Designing a minibinder for a Cryobacterium HEAT repeat protein

A tryptophan sits in a loop at one end of this binding site, offering a broad aromatic ring to any approaching partner. It belongs to the target, a HEAT repeat domain-containing protein from Cryobacterium. Further along lies a helical surface with neighbouring phenylalanines, leucines and several charged residues.

Target sequence: MTHPDIATLLDSEDPLVRAQAVFFESPSLDQIERLLTDSDATVRKMAADLHRDISPEMILRVIDKFPQDIAHFALHATAPEKVLGHRGLSWVGEPDLKRYLDYRKATNIQRGRMYEMWAAAGGGPYTLAELWDSAFGDV

Starting binder, an 81-residue helical miniprotein: SLLDRLRDLIERFRAAAQRGGLYDVDERRELYRAIKRARDELRRENEASGYADGRFSDDEDEALVQADAAIELIELIERHR

Backbone model:
Amino acid sequence: MTHPDIATLLDSEDPLVRAQAVFFESPSLDQIERLLTDSDATVRKMAADLHRDISPEMILRVIDKFPQDIAHFALHATAPEKVLGHRGLSWVGEPDLKRYLDYRKATNIQRGRMYEMWAAAGGGPYTLAELWDSAFGDV
Amino acid sequence: SLLDRLRDLIERFRAAAQRGGLYDVDERRELYRAIKRARDELRRENEASGYADGRFSDDEDEALVQADAAIELIELIERHR
């Protein structure tokens, strides 16, 4: 009598089997990074959603391979500064805003403008990067 | 509560998955609709509450993450059936 171990499930050619392993099993840290770089986009997203404690360094490695997945990490507590632009304003506290502005190398004038706009937006439907682009980046 | 209802649906999803019920079209579709509705209701409740920082509780966040993952798994089955 044999129950397949998680490594066997993650080696399956069938993305449904791998996705089920992501959902039902407890992968190791090395297995999480493999899942975050899986060939199937749904498997990658499920892994990001279900493993919110991964390091900023791992997030950066994953995004280097799959830049289109950057938004998958927007709500992670460990999200690096470059990811914060993808966070919706309703999830942005003042420390997150400060981290983002430091990352953008914002001037004192830009910081003042962003704090005013952030306070006025009241958690609106925009992301932090969309707020920045509205203030400084489009045209 | 909306949280308890969503948790119950996620447990039904887990039980169905264990017995192969996600390959039954009627059961899969029923779970899909129910989970999506419960997730959307919980999200709307939190948006209506006016949380200053917009954050769910840890339990709500976990349940919403599990619900999104269950929905994604069902959608993957639909694509590959």

All structures here are computer models, and all effects on binding are predicted from them, not measured. Each step edits the binder and is compared with the current lead, the best design so far, beginning with the starting sequence.

1. What do Arg55Asn and Ala70Asp do together? Result: Predicted binding is far weaker, and no reliable complex emerges. In the lead, loop residue Arg55 forms a salt bridge with target Asp96, while Ala70 in helix 3 rests against target Phe23. Losing that bridge or pressing a charge against the ring could each be costly.

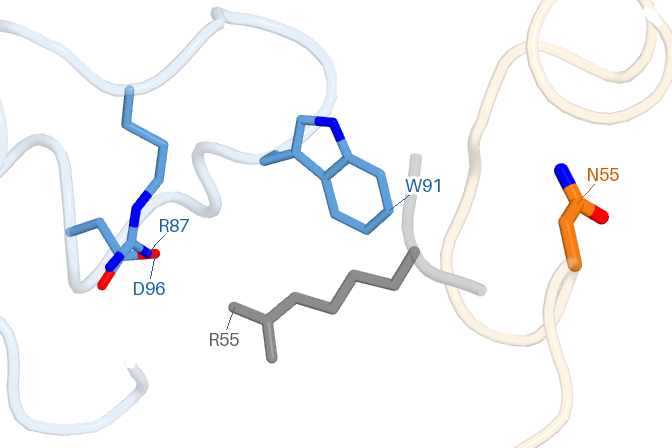
Arg55Asn on the lead's pose near target Arg87, Trp91 and Asp96, with the old side chain gray, the new one orange and target residues blue. Only one of the repeated predictions is pictured each time, with dashes for its possible hydrogen bonds; the description keeps to bonds found in a majority of the models.

2. How do Arg14Met, Asp61Ile and Leu73Asn fare? Result: The variant comes out far behind in the prediction, without a dependable pose. The original residues meet the target's Phe23 and Phe24 (Arg14, helix 1), Arg52 (Asp61) and Ala19 and Gln20 (Leu73). Short, polar asparagine may replace leucine's packing poorly, though a salt bridge is also removed.

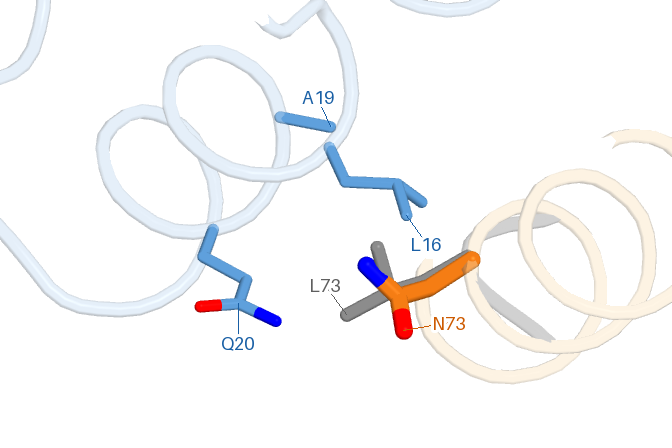
Leu73Asn on the lead's pose, beside target Leu16, Ala19 and Gln20.

3. What about Arg14Leu, Arg55Leu and Ala69Gly? Result: The set is predicted to be strongly deleterious, and the binder's placement is uncertain. Ala69 ordinarily tucks against target Phe23 and Leu50. Glycine removes its methyl group and tends to loosen helices, but either arginine edit could also contribute.

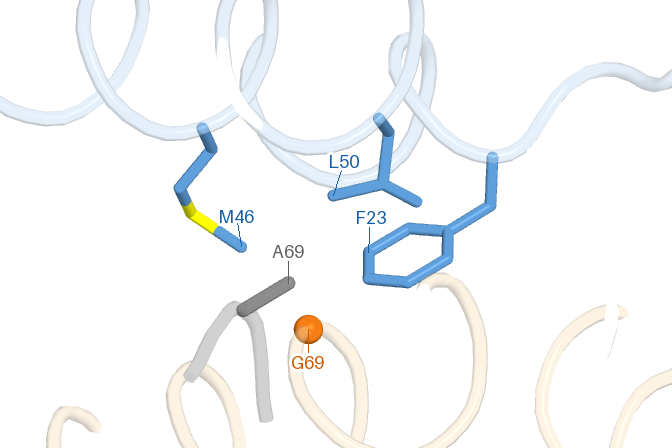
Ala69Gly with target Phe23, Met46 and Leu50.

4. What follows from Arg14Phe and Leu76Phe? Result: Predicted binding is much weaker. The lead's Arg14 lies on the target's phenylalanine pair, and Leu76 meets target Leu16 and Thr42. Rigid rings could fit either spot differently, but there is no trustworthy model to show how.

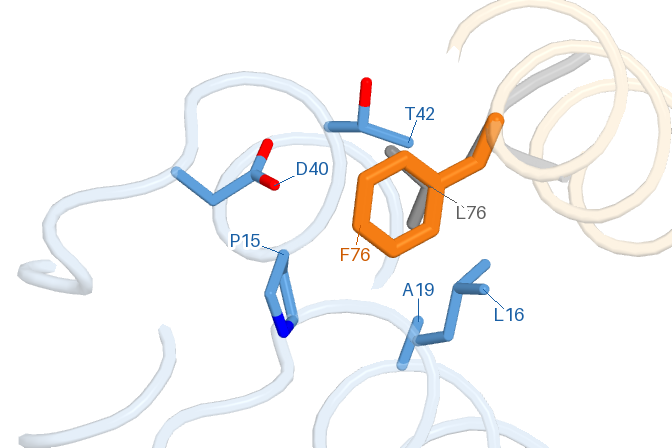
Leu76Phe on the lead's pose, near target Pro15, Leu16, Ala19 and Thr42.

5. How does Arg14Leu combine with Leu73Thr? Result: This pair falls far behind in the prediction, with no settled pose. Threonine has less reach toward target Ala19 and Gln20 and suits a helix less well than leucine. Arg14Leu also appeared in step 3, so it remains a suspect.

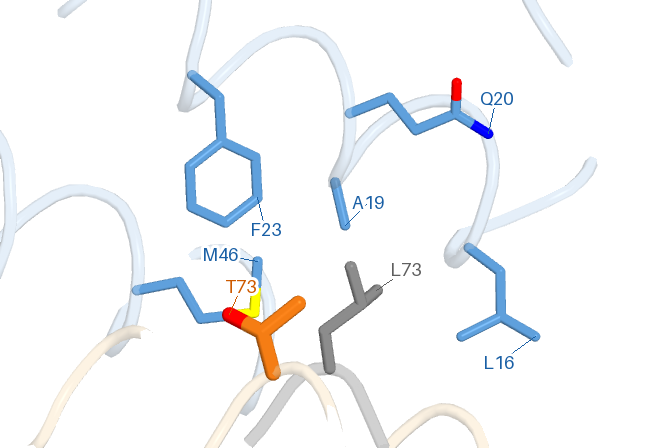
Leu73Thr among target Leu16, Ala19, Gln20, Phe23 and Met46.

6. What is the effect of Arg14Glu, Tyr23Asp and Arg55Lys? Result: They are predicted to be neutral, and the lead stays. Glu14 keeps contact with target Phe24 but not Phe23. The binder's loop residue 23 loses its faint contact with target Leu16 and Gln20, and Lys55 only grazes target Trp91, without the Asp96 bridge. Neither arginine seems indispensable.

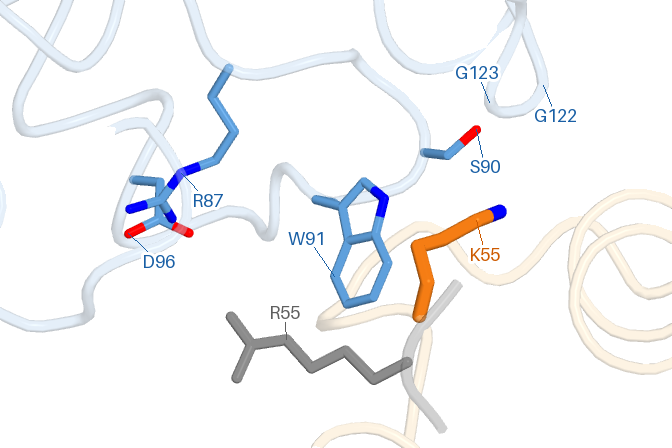
Arg55Lys with target Arg87, Ser90, Trp91 and Asp96.

7. What happens with Phe56Trp and Ala70Val? Result: Predicted binding is about the same, so neither edit is kept. Loop residue 56 loses its hold on target Trp91, while Val70 still meets target Phe23. The binder shifts, trading its salt bridge from Asp61 to target Arg52 for one from Asp58 to target Arg99. New contacts may offset the losses.

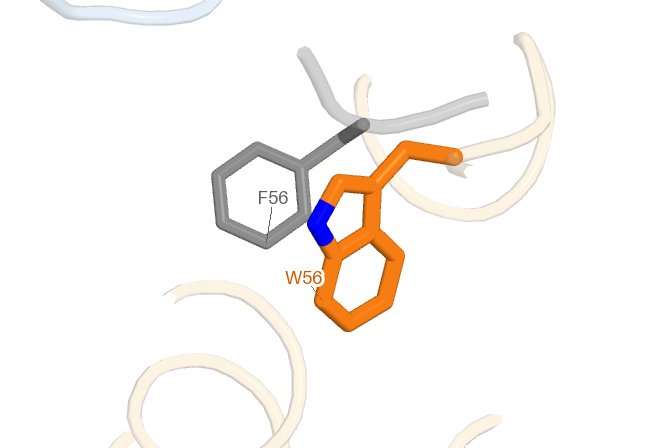
Phe56Trp, with the old binder overlaid on the new pose and no target residue near enough to draw.

8. And Arg55His with Leu76Phe? Result: The prediction is level with the lead, which stands. Phe76 retains target Leu16 and Thr42 and adds Pro15 and Ala19, but His55 makes no steady contact and binder Phe56 leaves target Trp91. Since a ring can fit at 76, Arg14Phe becomes the likelier problem in step 4.

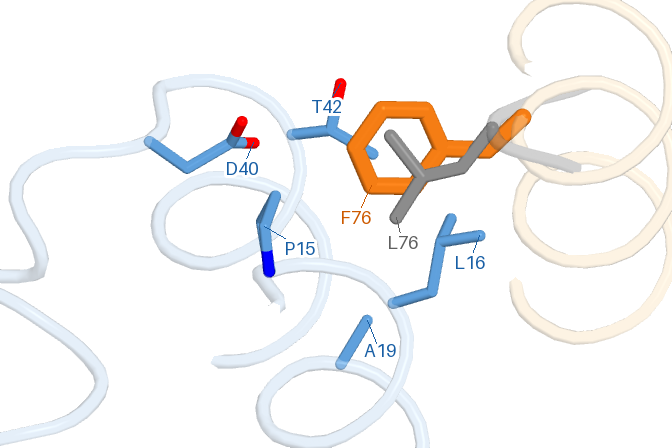
Leu76Phe against target Pro15, Leu16, Ala19 and Thr42.

9. Where do Arg14Ile and Leu73Tyr leave the design? Result: It comes out behind in the prediction, with no convincing docking. Tyrosine may be too bulky beside target Ala19 and Gln20, and branched isoleucine may not lie across the target's phenylalanines as arginine does. The effects cannot be separated.

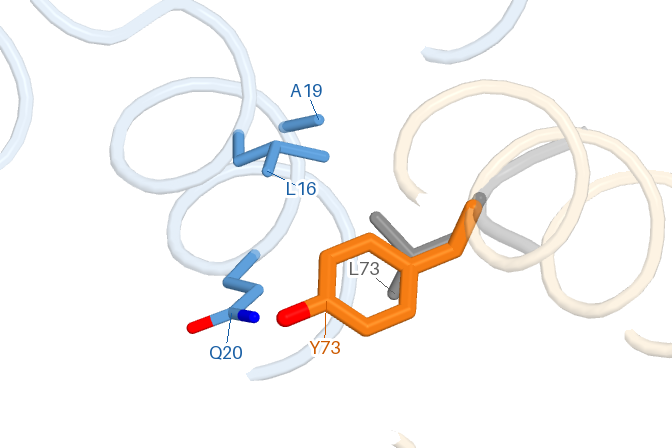
Leu73Tyr on the lead's pose, near target Leu16, Ala19 and Gln20.

10. What comes of Gly54Asn and Gln66Ser? Result: Predicted binding is weaker and the pose unreliable. Gly54 only brushes target Trp91, as Gln66 does target Phe23 and Leu50, so contacts explain little. Perhaps the loop depends on glycine's flexibility, or serine weakens helix 3.

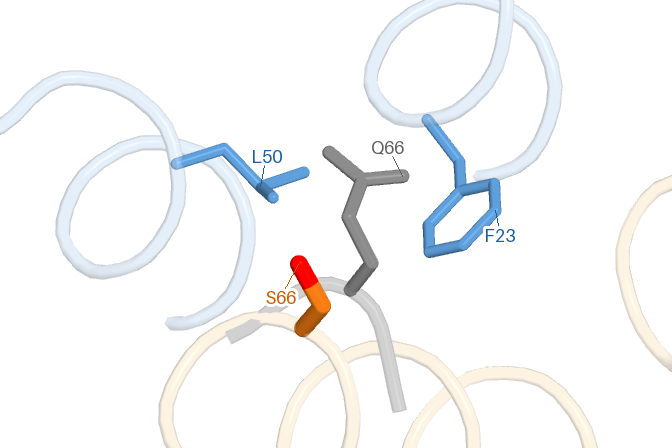
Gln66Ser beside target Phe23 and Leu50.

11. How do Leu73Gln and Leu76Pro behave? Result: The pair is predicted to be highly deleterious, leaving no credible complex. These leucines cover the target's Leu16, Ala19, Gln20 and Thr42. Glutamine brings polarity to that patch, and proline, which cannot donate a backbone hydrogen bond, probably distorts helix 3.

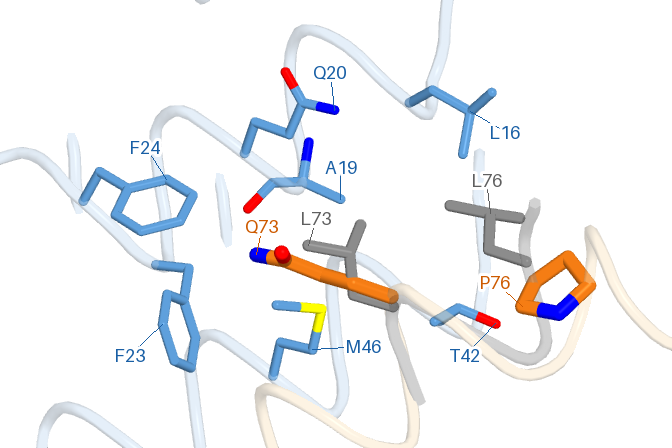
Leu73Gln and Leu76Pro on the lead's pose, with target Leu16, Ala19, Gln20, Phe23 and Thr42.

12. What do Phe56Tyr and Asp61Asn bring? Result: Predicted binding hardly changes, and the lead is retained. Tyr56 preserves the packing against target Trp91, which binder Leu64 now joins. Asn61 gives up the salt bridge and merely skims target Arg52 and Trp91, suggesting that this charge pair is replaceable.

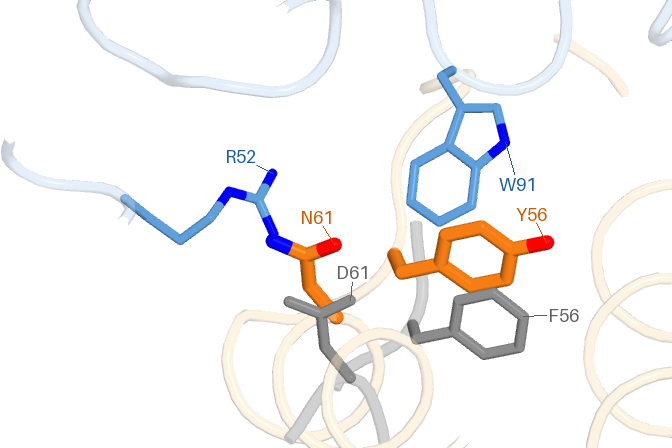
Phe56Tyr and Asp61Asn near target Arg52 and Trp91.

13. What about Arg55Gln, Phe56Tyr and Ile77Val? Result: The trio comes out behind in the prediction. Gln55 lacks the Asp96 bridge and just reaches target Ser90, while Tyr56 makes only glancing contact with target Trp91. Val77 still meets target Leu16, though with a smaller side chain. A looser loop and thinner packing may add up.

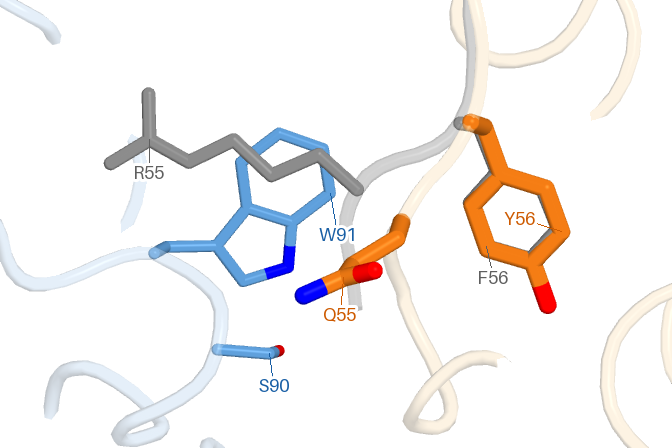
Arg55Gln and Phe56Tyr near target Ser90 and Trp91, with the old binder overlaid on the new pose.

14. How does Arg55Asn fare alongside Ala70Leu? Result: Predicted binding is weaker, with the binder's position unresolved. Leucine may crowd target Phe23, where alanine fits and valine came with a shifted pose. The drop is smaller than in step 1, hinting that aspartate suits position 70 even less.

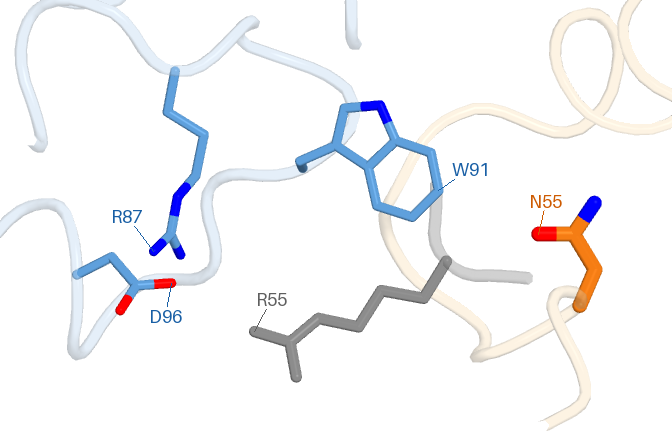
Arg55Asn on the lead's pose, near target Arg87, Trp91 and Asp96.

15. What if Arg55Glu accompanies Ala70Leu? Result: This is predicted to be deleterious, again without a firm pose. Glutamate could repel target Asp96, although target Arg87 is also close. Leu70 is shared with step 14, which fits the crowding idea without proving it.

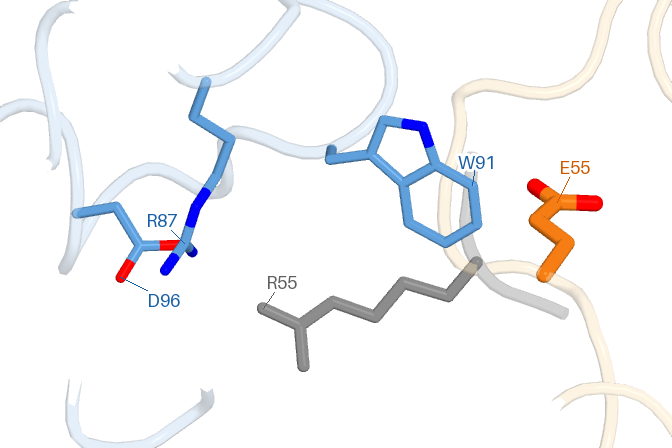
Arg55Glu on the lead's pose, near target Arg87, Trp91 and Asp96.

16. What is the outcome of Phe56Tyr with Val65Ala? Result: Predicted binding is stronger, and both edits enter the current lead. Tyr56 stays against target Trp91. In helix 3, Ala65 keeps contact with target Asp49 but releases Leu50, and binder Glu72 loses its bridge to target Lys45. The contacts do not explain the gain; alanine's small size and preference for helices might.

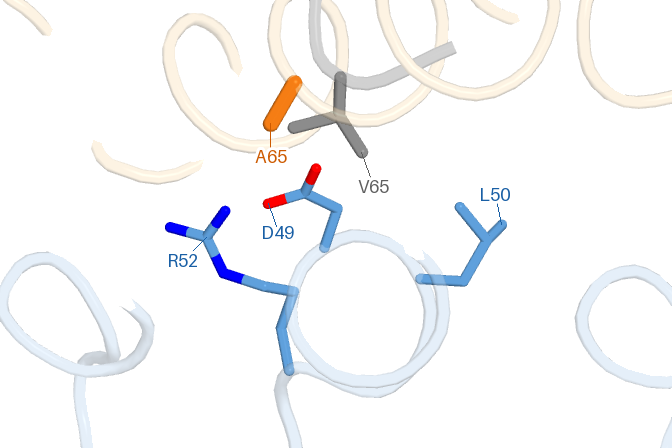
Val65Ala beside target Asp49, Leu50 and Arg52.

17. What do Ala17Gly, Gly20Asp and Asp61Phe change? Result: The variant comes out ahead in the prediction, and all three edits carry forward. Phe61 exchanges the salt bridge with target Arg52 for aromatic packing against target Trp91, a plausible source of the gain. Binder positions 17 and 20 have little or no contact before or after. Binder Phe13 and Leu73 now reach target Phe24, while binder Tyr23 loses a hydrogen bond to target Gln20.

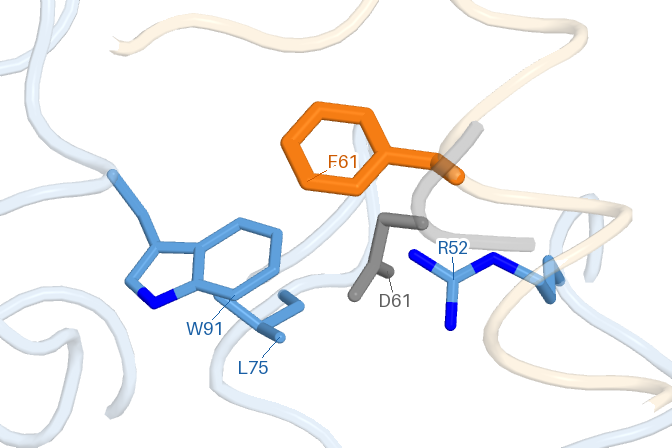
Asp61Phe with target Arg52, Leu75 and Trp91.

18. How do Tyr32Glu and Glu62Asp perform? Result: Predicted binding is weaker, so both are dropped. Asp62 turns a marginal contact with target Arg52 into a salt bridge, and position 32 in helix 2 has no steady target contact either way. The interface does not account for the loss, which may arise within the binder's fold.

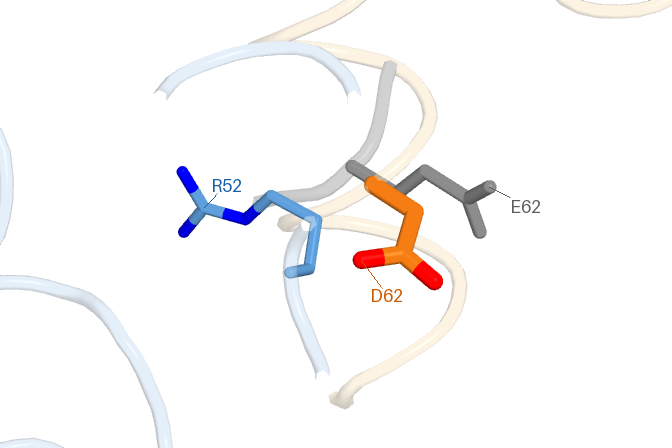
Glu62Asp beside target Arg52.

19. What results from Glu62Lys and Glu72Leu? Result: The pair is predicted to be beneficial and joins the lead. In the preceding lead, Glu72 again bridges to target Lys45 but also sits near the like-charged Asp49. Leucine removes both interactions and nestles against the target's Lys45 and Met46, probably a better match. Lys62 gives up a faint contact with target Arg52, and its share of the effect is unknown.

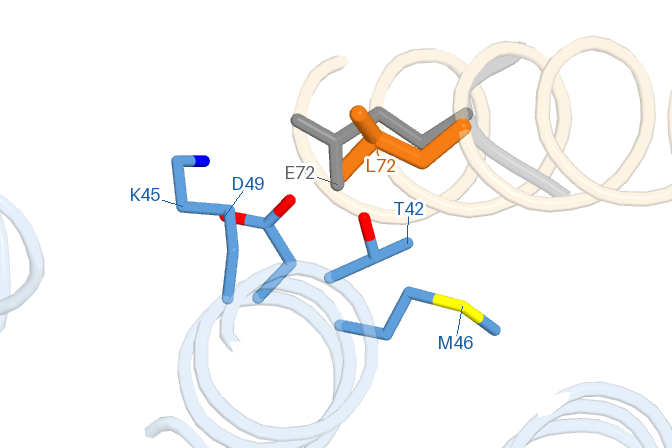
Glu72Leu with target Thr42, Lys45, Met46 and Asp49.

The design from step 19 is the best overall, with a confidently modelled interface and predicted binding far stronger than at the start. It carries Ala17Gly, Gly20Asp, Phe56Tyr, Asp61Phe, Glu62Lys, Val65Ala and Glu72Leu.

Final sequence: SLLDRLRDLIERFRAAGQRDGLYDVDERRELYRAIKRARDELRRENEASGYADGRYSDDEFKALAQADAAILLIELIERHR

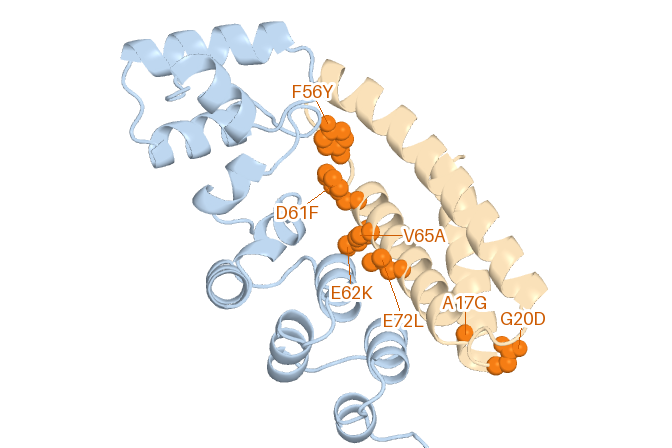
The final complex, with the target pale blue, the binder pale orange and side chains that differ from the start as orange spheres.

So what does this target want? The predictions favor aromatic side chains around its Trp91. Binder Phe61 and Tyr56 both lie against it, and Tyr56 also hydrogen-bonds to the backbone of target Ser90 and Trp91. From helix 2, binder Asn46 meets the same tryptophan, and Tyr51 covers target Gly122 and Gly123.

Along helix 3, they favor small residues at 65, 69 and 70, the last two facing target Phe23. Aliphatic side chains follow: Leu72 against target Lys45 and Met46, Leu73 across target Ala19, Gln20, Phe23, Phe24 and Met46, and Leu76 and Ile77 on target Leu16. From helix 1, Phe13 and Arg14 cover the target's phenylalanine pair.

The predictions argue against replacing Leu73, putting hydrophobic residues at 14, placing aspartate or leucine at 70, or introducing glycine at 69 or proline at 76, though none of these edits was tried alone. Salt bridges appear negotiable: the predictions favor designs in which nonpolar packing replaces them at positions 61 and 72.